# Side chain choices for a minibinder against a Fur family regulator

The target is a ferric uptake regulator of the Fur family from Desulfonatronovibrionaceae. Fur proteins are metal-sensing bacterial transcription regulators.

Target sequence: MKHKTQQRKALMECLHEARGPLSPAEILWFSREKVPSLGIATVYRNLKLLVEEGFVAELQVPGQGSYYEPADMDHHHHFQCRNCKQLFCIPGCPPGITSLAPEGFKLDGHEIFLYGRCSECTQ

The site centres on one target helix, the loop leading into it, and a neighbouring loop and strand. Facing it is a 67-residue helical minibinder, which makes most of its contacts through its second and third helices.

Starting binder sequence: MERTIQMFKQFLKDNYDFSGLSRSEAAGKAYDAWLVFLKQFGLSPEDDDMERVFEIVHAELMAYLFQ

Here is the predicted structure of the unmutated complex.
Amino acid sequence: MKHKTQQRKALMECLHEARGPLSPAEILWFSREKVPSLGIATVYRNLKLLVEEGFVAELQVPGQGSYYEPADMDHHHHFQCRNCKQLFCIPGCPPGITSLAPEGFKLDGHEIFLYGRCSECTQ
Amino acid sequence: MERTIQMFKQFLKDNYDFSGLSRSEAAGKAYDAWLVFLKQFGLSPEDDDMERVFEIVHAELMAYLFQ
Repeated sequence: MKHKTQQRKALMECLHEARGPLSPAEILWFSREKVPSLGIATVYRNLKLLVEEGFVAELQVPGQGSYYEPADMDHHHHFQCRNCKQLFCIPGCPPGITSLAPEGFKLDGHEIFLYGRCSECTQ
Repeated sequence: MERTIQMFKQFLKDNYDFSGLSRSEAAGKAYDAWLVFLKQFGLSPEDDDMERVFEIVHAELMAYLFQ
């Protein structure tokens, strides 16, 4: 019970500290700083529970698998660096998104996923 | 625990194809398969011995696919 709480806390802390969604391997890597004995099976099990409980959102990235981020984030989008493969959260929306819908259509959602090179990989 | 390791390895071989997947995709697929395996045999994912089985098979699978 108390050890399981420490594992969940470590996972949530690394997700909140990240600049964007993390893969299970990245979560394991960063969480081991706080829980050195943490294994990949435990990471997957906790992520499944955290998604089911509404604390974590799962993002499917084609060719890269599942990535995870806190569920309580404000509206945002994603950028993937093609060089380092890191994902970043981009807050807000560009103007004009609603005008993309044809006249008479009602837009009820959108997703923006950008690709390029992050600042560290453009040098 | 060795018997369960061999059973899960055979389960993966018989029922799943990992070709063409990235490391993260293969790891996720293996964990999904693990949950199916556990349910089929009435085993708990929270059991420490079961988590060790997955750790071992996962490490071997990743080495086989991506070394």

All structures here are computed, and every verdict on binding is inferred from them, with nothing measured. Each step makes one substitution in the parent, meaning the best design so far, and is judged against it. A substitution is carried forward only where I say so.

## The target's Gly63 loop and the flanks of the site

Step 1 is E25L, in binder helix 2, where Glu25 rests against the target's Gly63 and hydrogen-bonds to its backbone. The substitution is predicted to be harmful. The variant has no reliably placed complex, so its contacts cannot be read. Leucine's side chain cannot make a hydrogen bond, and this parent may depend on that link to the loop.

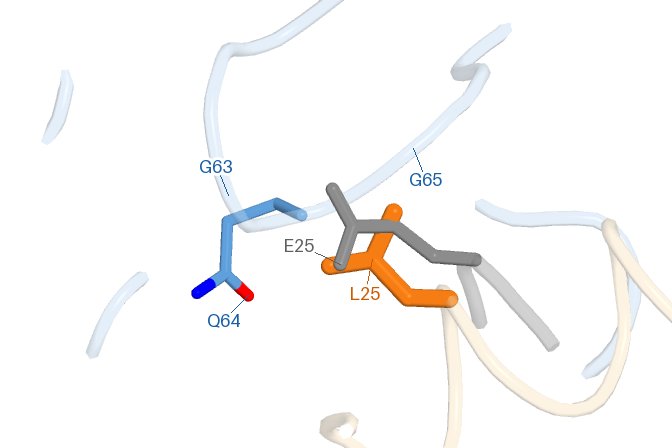
E25L beside target Gly63, Gln64 and Gly65, with the old side chain in gray, the new one in orange and the target's residues in blue. The close-ups each come from a single predicted structure, whose polar contacts are dashed; the text counts only contacts that most of the models share.

Step 2, H58N, changes a helix 3 histidine that lies against the target's Ile40. Predicted affinity holds steady. The smaller asparagine only grazes Ile40, which suggests that this contact contributes little.

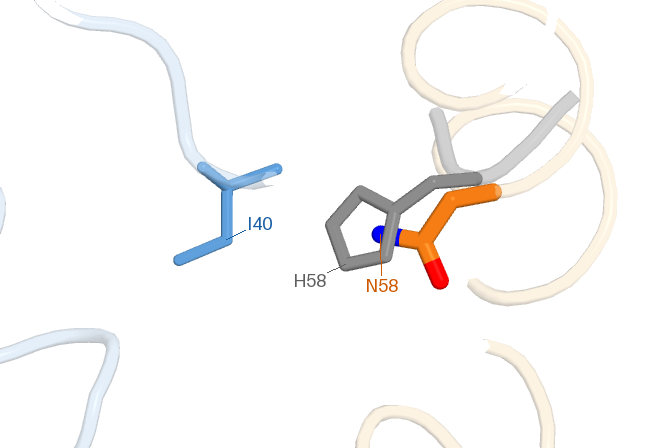
H58N next to the target's Ile40.

In step 3, E46D shortens an acid in a binder loop. Glu46 forms a salt bridge with the target's Lys4 and leans on its Arg45. The change is predicted to be harmless, though no improvement. Aspartate forms salt bridges with both basic residues, and binder Glu25 picks up a contact with target Gln64. An extra ion pair often buys little near solvent, where water competes for both charges, and that may apply here.

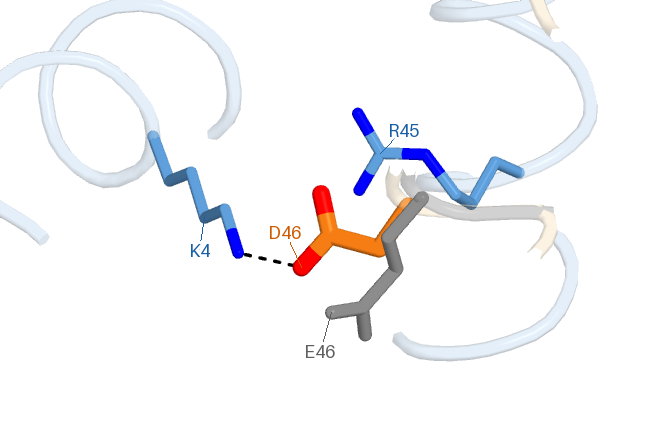
E46D with the target's Lys4 and Arg45.

## Along the target helix from Ile40 to Arg45

Step 4 is G28F. Gly28, in binder helix 2, hydrogen-bonds through its backbone to the target's Tyr44. By the model, this variant is less likely to bind. No trustworthy pose emerges. Glycine lets a helix approach its partner closely, so a phenyl ring probably takes up room that Tyr44 needs.

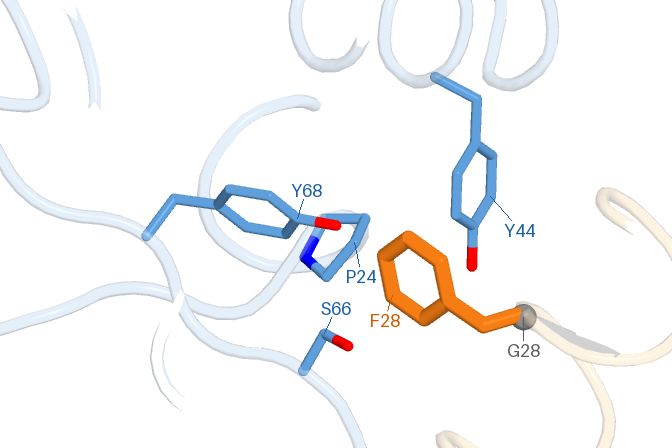
G28F, laid onto the parent's pose, among target Pro24, Tyr44, Ser66 and Tyr68.

Step 5, E51Q, turns a helix 3 acid into its amide. Glu51 sits against the target's Ala41 and Thr42, hydrogen-bonds to Thr42 and forms a salt bridge with Arg45. Predicted affinity falls, and the binder's placement becomes uncertain. Glutamine has nearly the same shape and can still hydrogen-bond, so the missing negative charge is the likely cause.

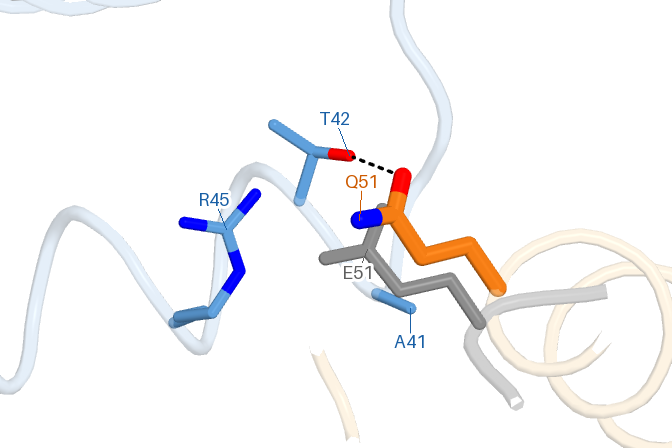
E51Q facing target Ala41, Thr42 and Arg45.

With Y31F, step 6 removes the hydroxyl from a helix 2 tyrosine that lies against the target's Tyr44. This is predicted to be damaging, and it leaves no dependable complex to inspect. The parent's contacts do not explain the result, since phenylalanine keeps the ring and the hydroxyl has no modelled hydrogen bond to the target.

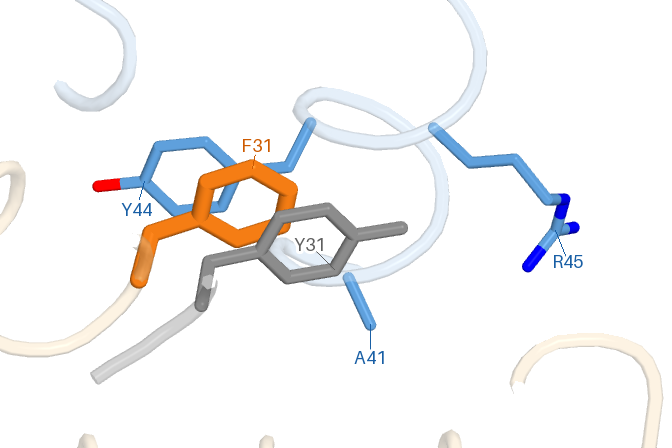
Y31F near the target's Ala41, Tyr44 and Arg45.

Step 7 is E55F, in helix 3. Glu55 touches the target's Gly39 and Ile40 and hydrogen-bonds to the backbone of Ile40 and Ala41. The model rates the variant less likely to bind and cannot dock it convincingly. Ile40 and Ala41 begin a helix, where backbone NH groups lack their usual partners. A carboxylate can satisfy them, whereas a phenyl ring would presumably cover them without offering a good acceptor.

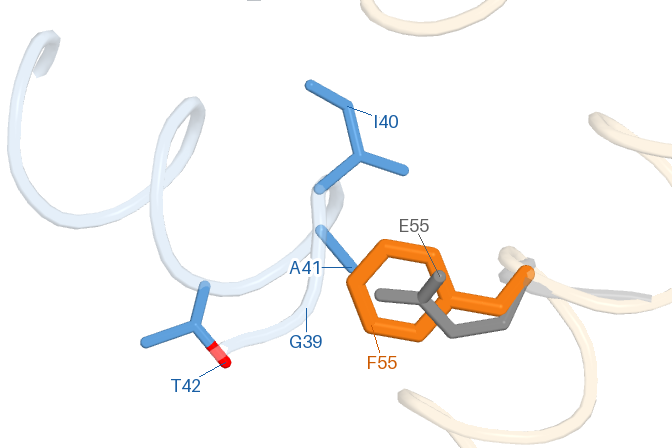
E55F, superimposed on the parent's pose, with target Gly39, Ile40, Ala41 and Thr42.

Step 8, Y31I, puts a branched aliphatic side chain in place of the binder ring that meets target Tyr44. It is predicted to be harmful, with no clear binding arrangement. Taken with Y31F, this suggests that being hydrophobic is not enough at this position.

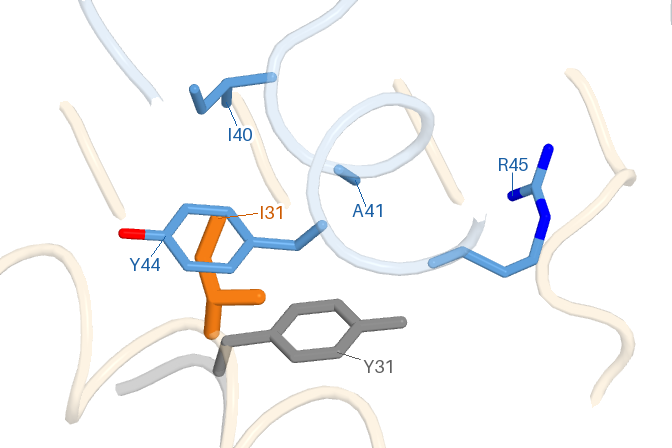
Y31I alongside target Ile40, Ala41, Tyr44 and Arg45.

## Polar contacts at the target's loop and helix start

Step 9 is S22N, in the binder loop before helix 2. Ser22 hydrogen-bonds to the backbone of the target's Gly63. Predicted affinity drops, and the pose is too uncertain to interpret. Asparagine can also hydrogen-bond, so the trouble may be its extra length or a change in the shape of the binder's own loop.

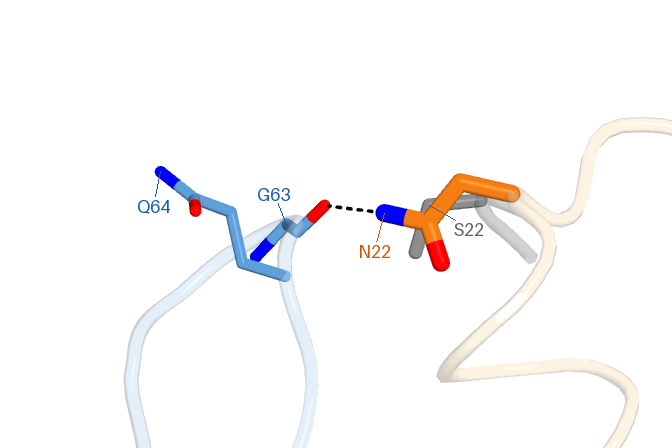
S22N by the target's Gly63 and Gln64.

In step 10, E51I places a hydrocarbon where binder Glu51 meets the target's Ala41, Thr42 and Arg45. The substitution is predicted to be damaging and yields no credible complex. Isoleucine could supply some packing, but neither the hydrogen bond nor the salt bridge. Both uncharged replacements fare worse than glutamate, which points to a need for the acid.

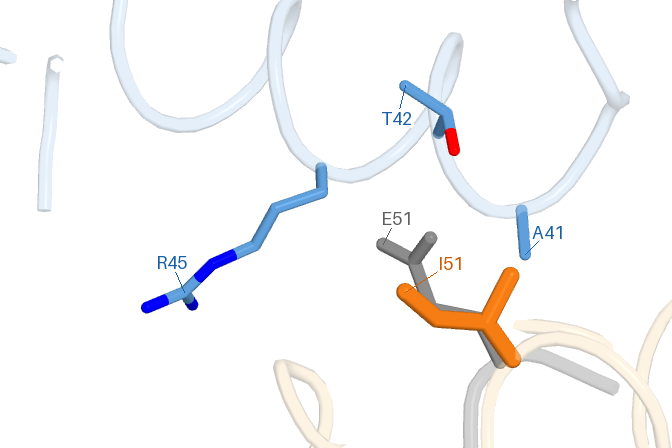
E51I opposite target Ala41, Thr42 and Arg45.

Step 11, E55D, takes one methylene out of the binder acid that touches target Gly39 and Ile40 and bonds to the backbone of Ile40 and Ala41. Predicted affinity rises sharply, and this variant becomes the parent. Asp55 keeps the backbone hydrogen bonds and the Gly39 contact but no longer lies against Ile40. Elsewhere, binder Glu25 gains a contact with target Gln64, although the same contact appeared with E46D and brought no benefit there.

The likelier reason is geometry. Aspartate has one fewer rotatable bond to immobilise, and it may present its carboxylate to the start of the target helix with less strain. Together with E55F, the result suggests that this position needs a hydrogen-bond acceptor and is sensitive to its reach.

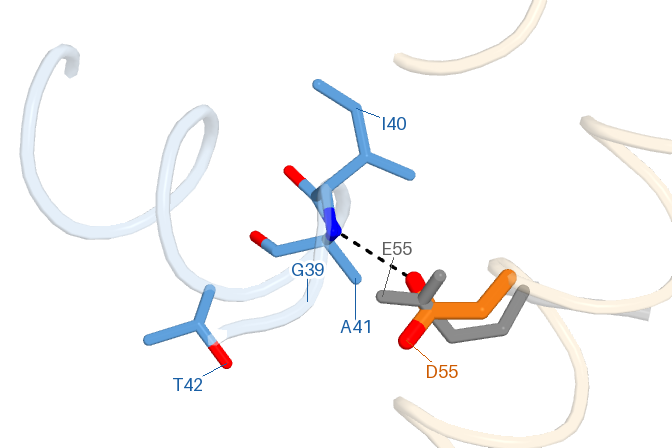
E55D at the target's Gly39, Ile40, Ala41 and Thr42.

## The target strand around Gln64 and Ser66

Step 12 adds S24N to the parent carrying Asp55. Ser24, in binder helix 2, only brushes the target's Ser23, Tyr44 and Gln64. The change is predicted to be advantageous and is kept, so the parent is now S24N/E55D. Asn24 hydrogen-bonds to the backbone of target Gln64 and Ser66, while binder Ser22 loses its bond to Gly63.

An amide can both donate and accept hydrogen bonds, which suits the exposed carbonyl and NH groups of a strand. That pairing appears to outweigh the lost bond. It also shows that the Ser22 bond is dispensable in this modelled complex, despite the earlier result with S22N.

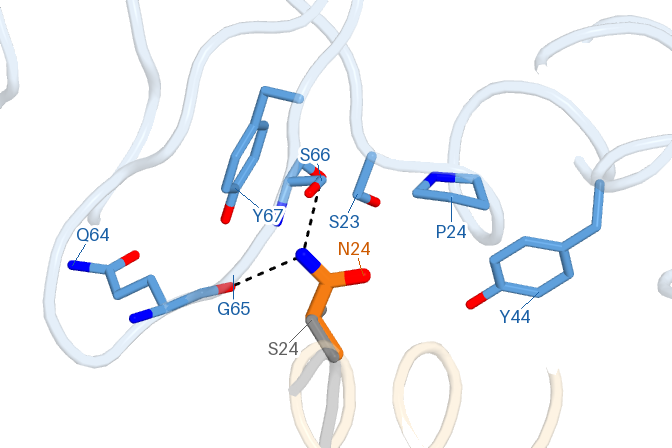
S24N amid target residues including Ser23, Tyr44, Gln64 and Ser66.

## Beside the target's Ile40 and Arg45

Step 13 is F54M. Phe54, in binder helix 3, covers the target's Ile40 and Ala41. Methionine is predicted to be tolerated, with no gain. It keeps the contact with Ala41 and gives up the one with Ile40, so a flexible nonpolar side chain seems able to stand in for the ring.

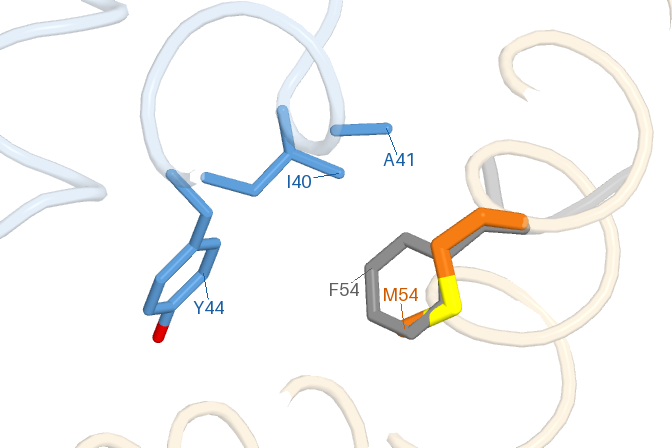
F54M with target Ile40, Ala41 and Tyr44.

For step 14, P45D introduces an acid at a binder loop proline that makes only glancing contact with the target's Arg45. The variant is about as likely to bind as the parent, by the model. Asp45 also stays at the fringe of the arginine and forms no salt bridge. A nearby opposite charge apparently adds little unless it is positioned to pair.

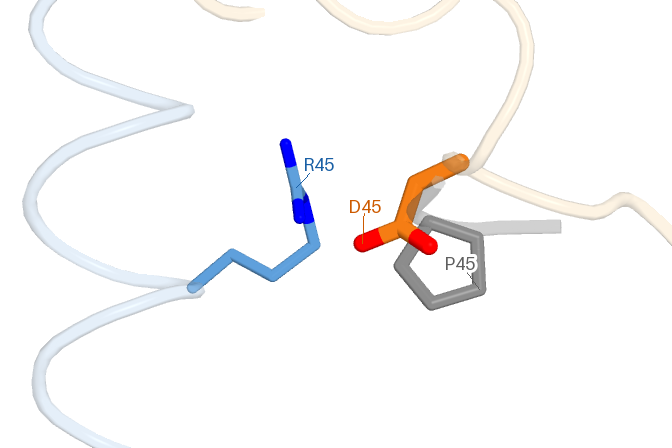
The binder's P45D near the target's Arg45.

## Binder helix 2 across the strand and Tyr44

Step 15 repeats E25L, this time in the S24N/E55D parent, where Glu25 touches the target's Gly63 and Gln64 without a hydrogen bond. Here it is predicted to be harmless, and the parent stays as it is. Leu25 settles against target Gly63 and Gly65. Unlike in step 1, there is no hydrogen bond to lose, and Asn24 and Asp55 may hold the binder well enough without help. The effect of a substitution can depend on the rest of the sequence.

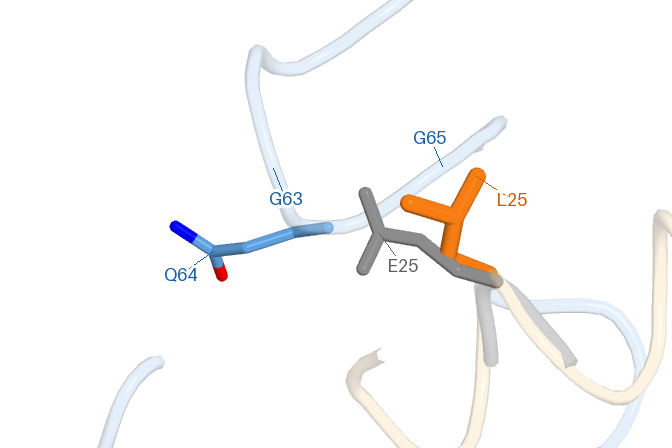
E25L against target Gly63, Gln64 and Gly65.

Step 16, E25Q, removes the charge from the same glutamate beside target Gly63 and Gln64 while preserving its size. Predicted affinity is essentially unchanged. Glutamine touches the same residues, which supports the view that this parent needs no charge there.

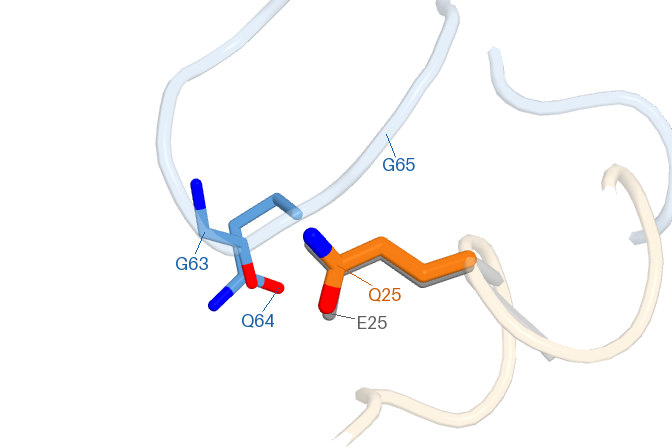
E25Q beside the target's Gly63, Gln64 and Gly65.

In step 17, A27S adds a hydroxyl to a helix 2 alanine that scarcely reaches the target's Tyr44. It is predicted to be tolerated but brings no advantage. Ser27 does form a hydrogen bond to Tyr44. That bond may only repay the cost of taking the hydroxyl groups away from water.

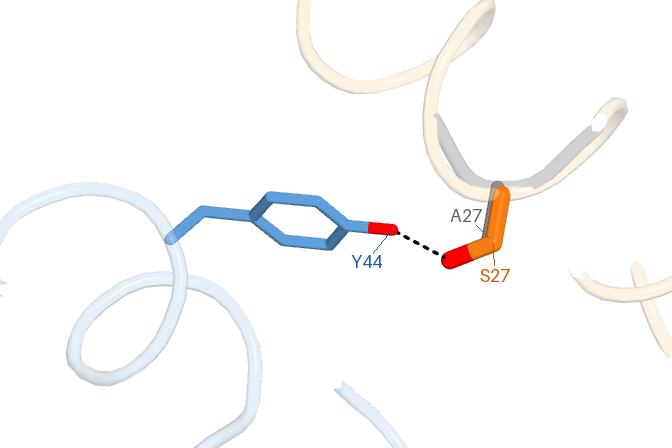
A27S next to target Tyr44.

Step 18 is Y31V, which replaces the binder tyrosine lying against target Tyr44 with a small branched residue. The variant is far less likely to bind, by the model, and has no reliable pose. Valine probably cannot fill the space left by the ring, and it is also a poor helix former. Size cannot be the whole explanation, because phenylalanine fared worse than tyrosine too. The position seems to favor the complete tyrosine side chain.

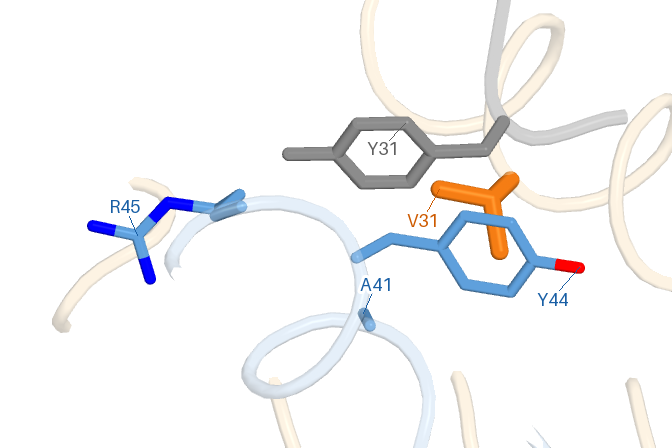
Y31V with the target's Ala41, Tyr44 and Arg45.

Step 19, N24Y, puts a large aromatic residue where binder Asn24 hydrogen-bonds to the backbone of target Gln64 and Ser66. Predicted affinity falls steeply. Tyr24 rests instead on the target's Ser23, Ala25 and Tyr67, and binder Ser22 regains its bond to Gly63. Neither seems to make up for the lost bonds to the strand. A plausible reading is that serine is too short to reach that backbone, tyrosine is too large to meet it, and asparagine fits.

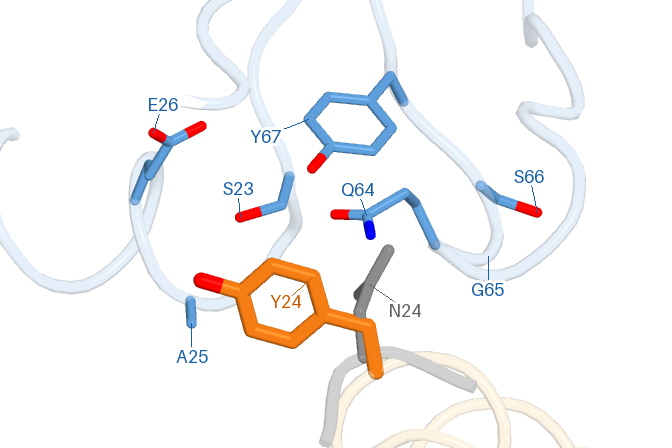
N24Y among target residues including Ser23, Ala25, Gln64, Ser66 and Tyr67.

## The whole interface

The best design of the series is S24N/E55D. Its predicted affinity is far above that of the starting binder, and its interface is modelled with confidence.

Final binder sequence: MERTIQMFKQFLKDNYDFSGLSRNEAAGKAYDAWLVFLKQFGLSPEDDDMERVFDIVHAELMAYLFQ

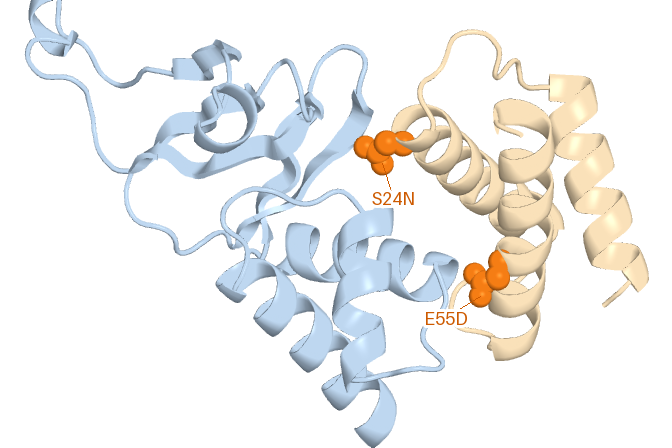
The whole final complex, with the target in pale blue, the binder in pale orange and the side chains that differ from the start, Asn24 and Asp55, as orange spheres.

The predictions favor a binder that meets this target's exposed backbone with short polar side chains. That means aspartate at binder position 55, for the helix start at target Ile40 and Ala41, and asparagine at position 24, for the strand at target Gln64 and Ser66. They also favor keeping binder Glu51 against the target's Thr42 and Arg45, and binder Gly28 and Tyr31 around the target's Tyr44. Binder Leu35 lies against target Lys48, but its importance is untested.

Binder positions 27, 45, 46, 54 and 58 each accept the one alternative tried with no predicted gain or loss, and position 25 accepts leucine or glutamine once Asn24 and Asp55 are present. The changes to avoid, by the model, are aromatic bulk at binder positions 24, 28 or 55, loss of the charge at 51, and phenylalanine, isoleucine or valine at 31. In the starting sequence, asparagine at 22 and leucine at 25 are predicted to be harmful as well.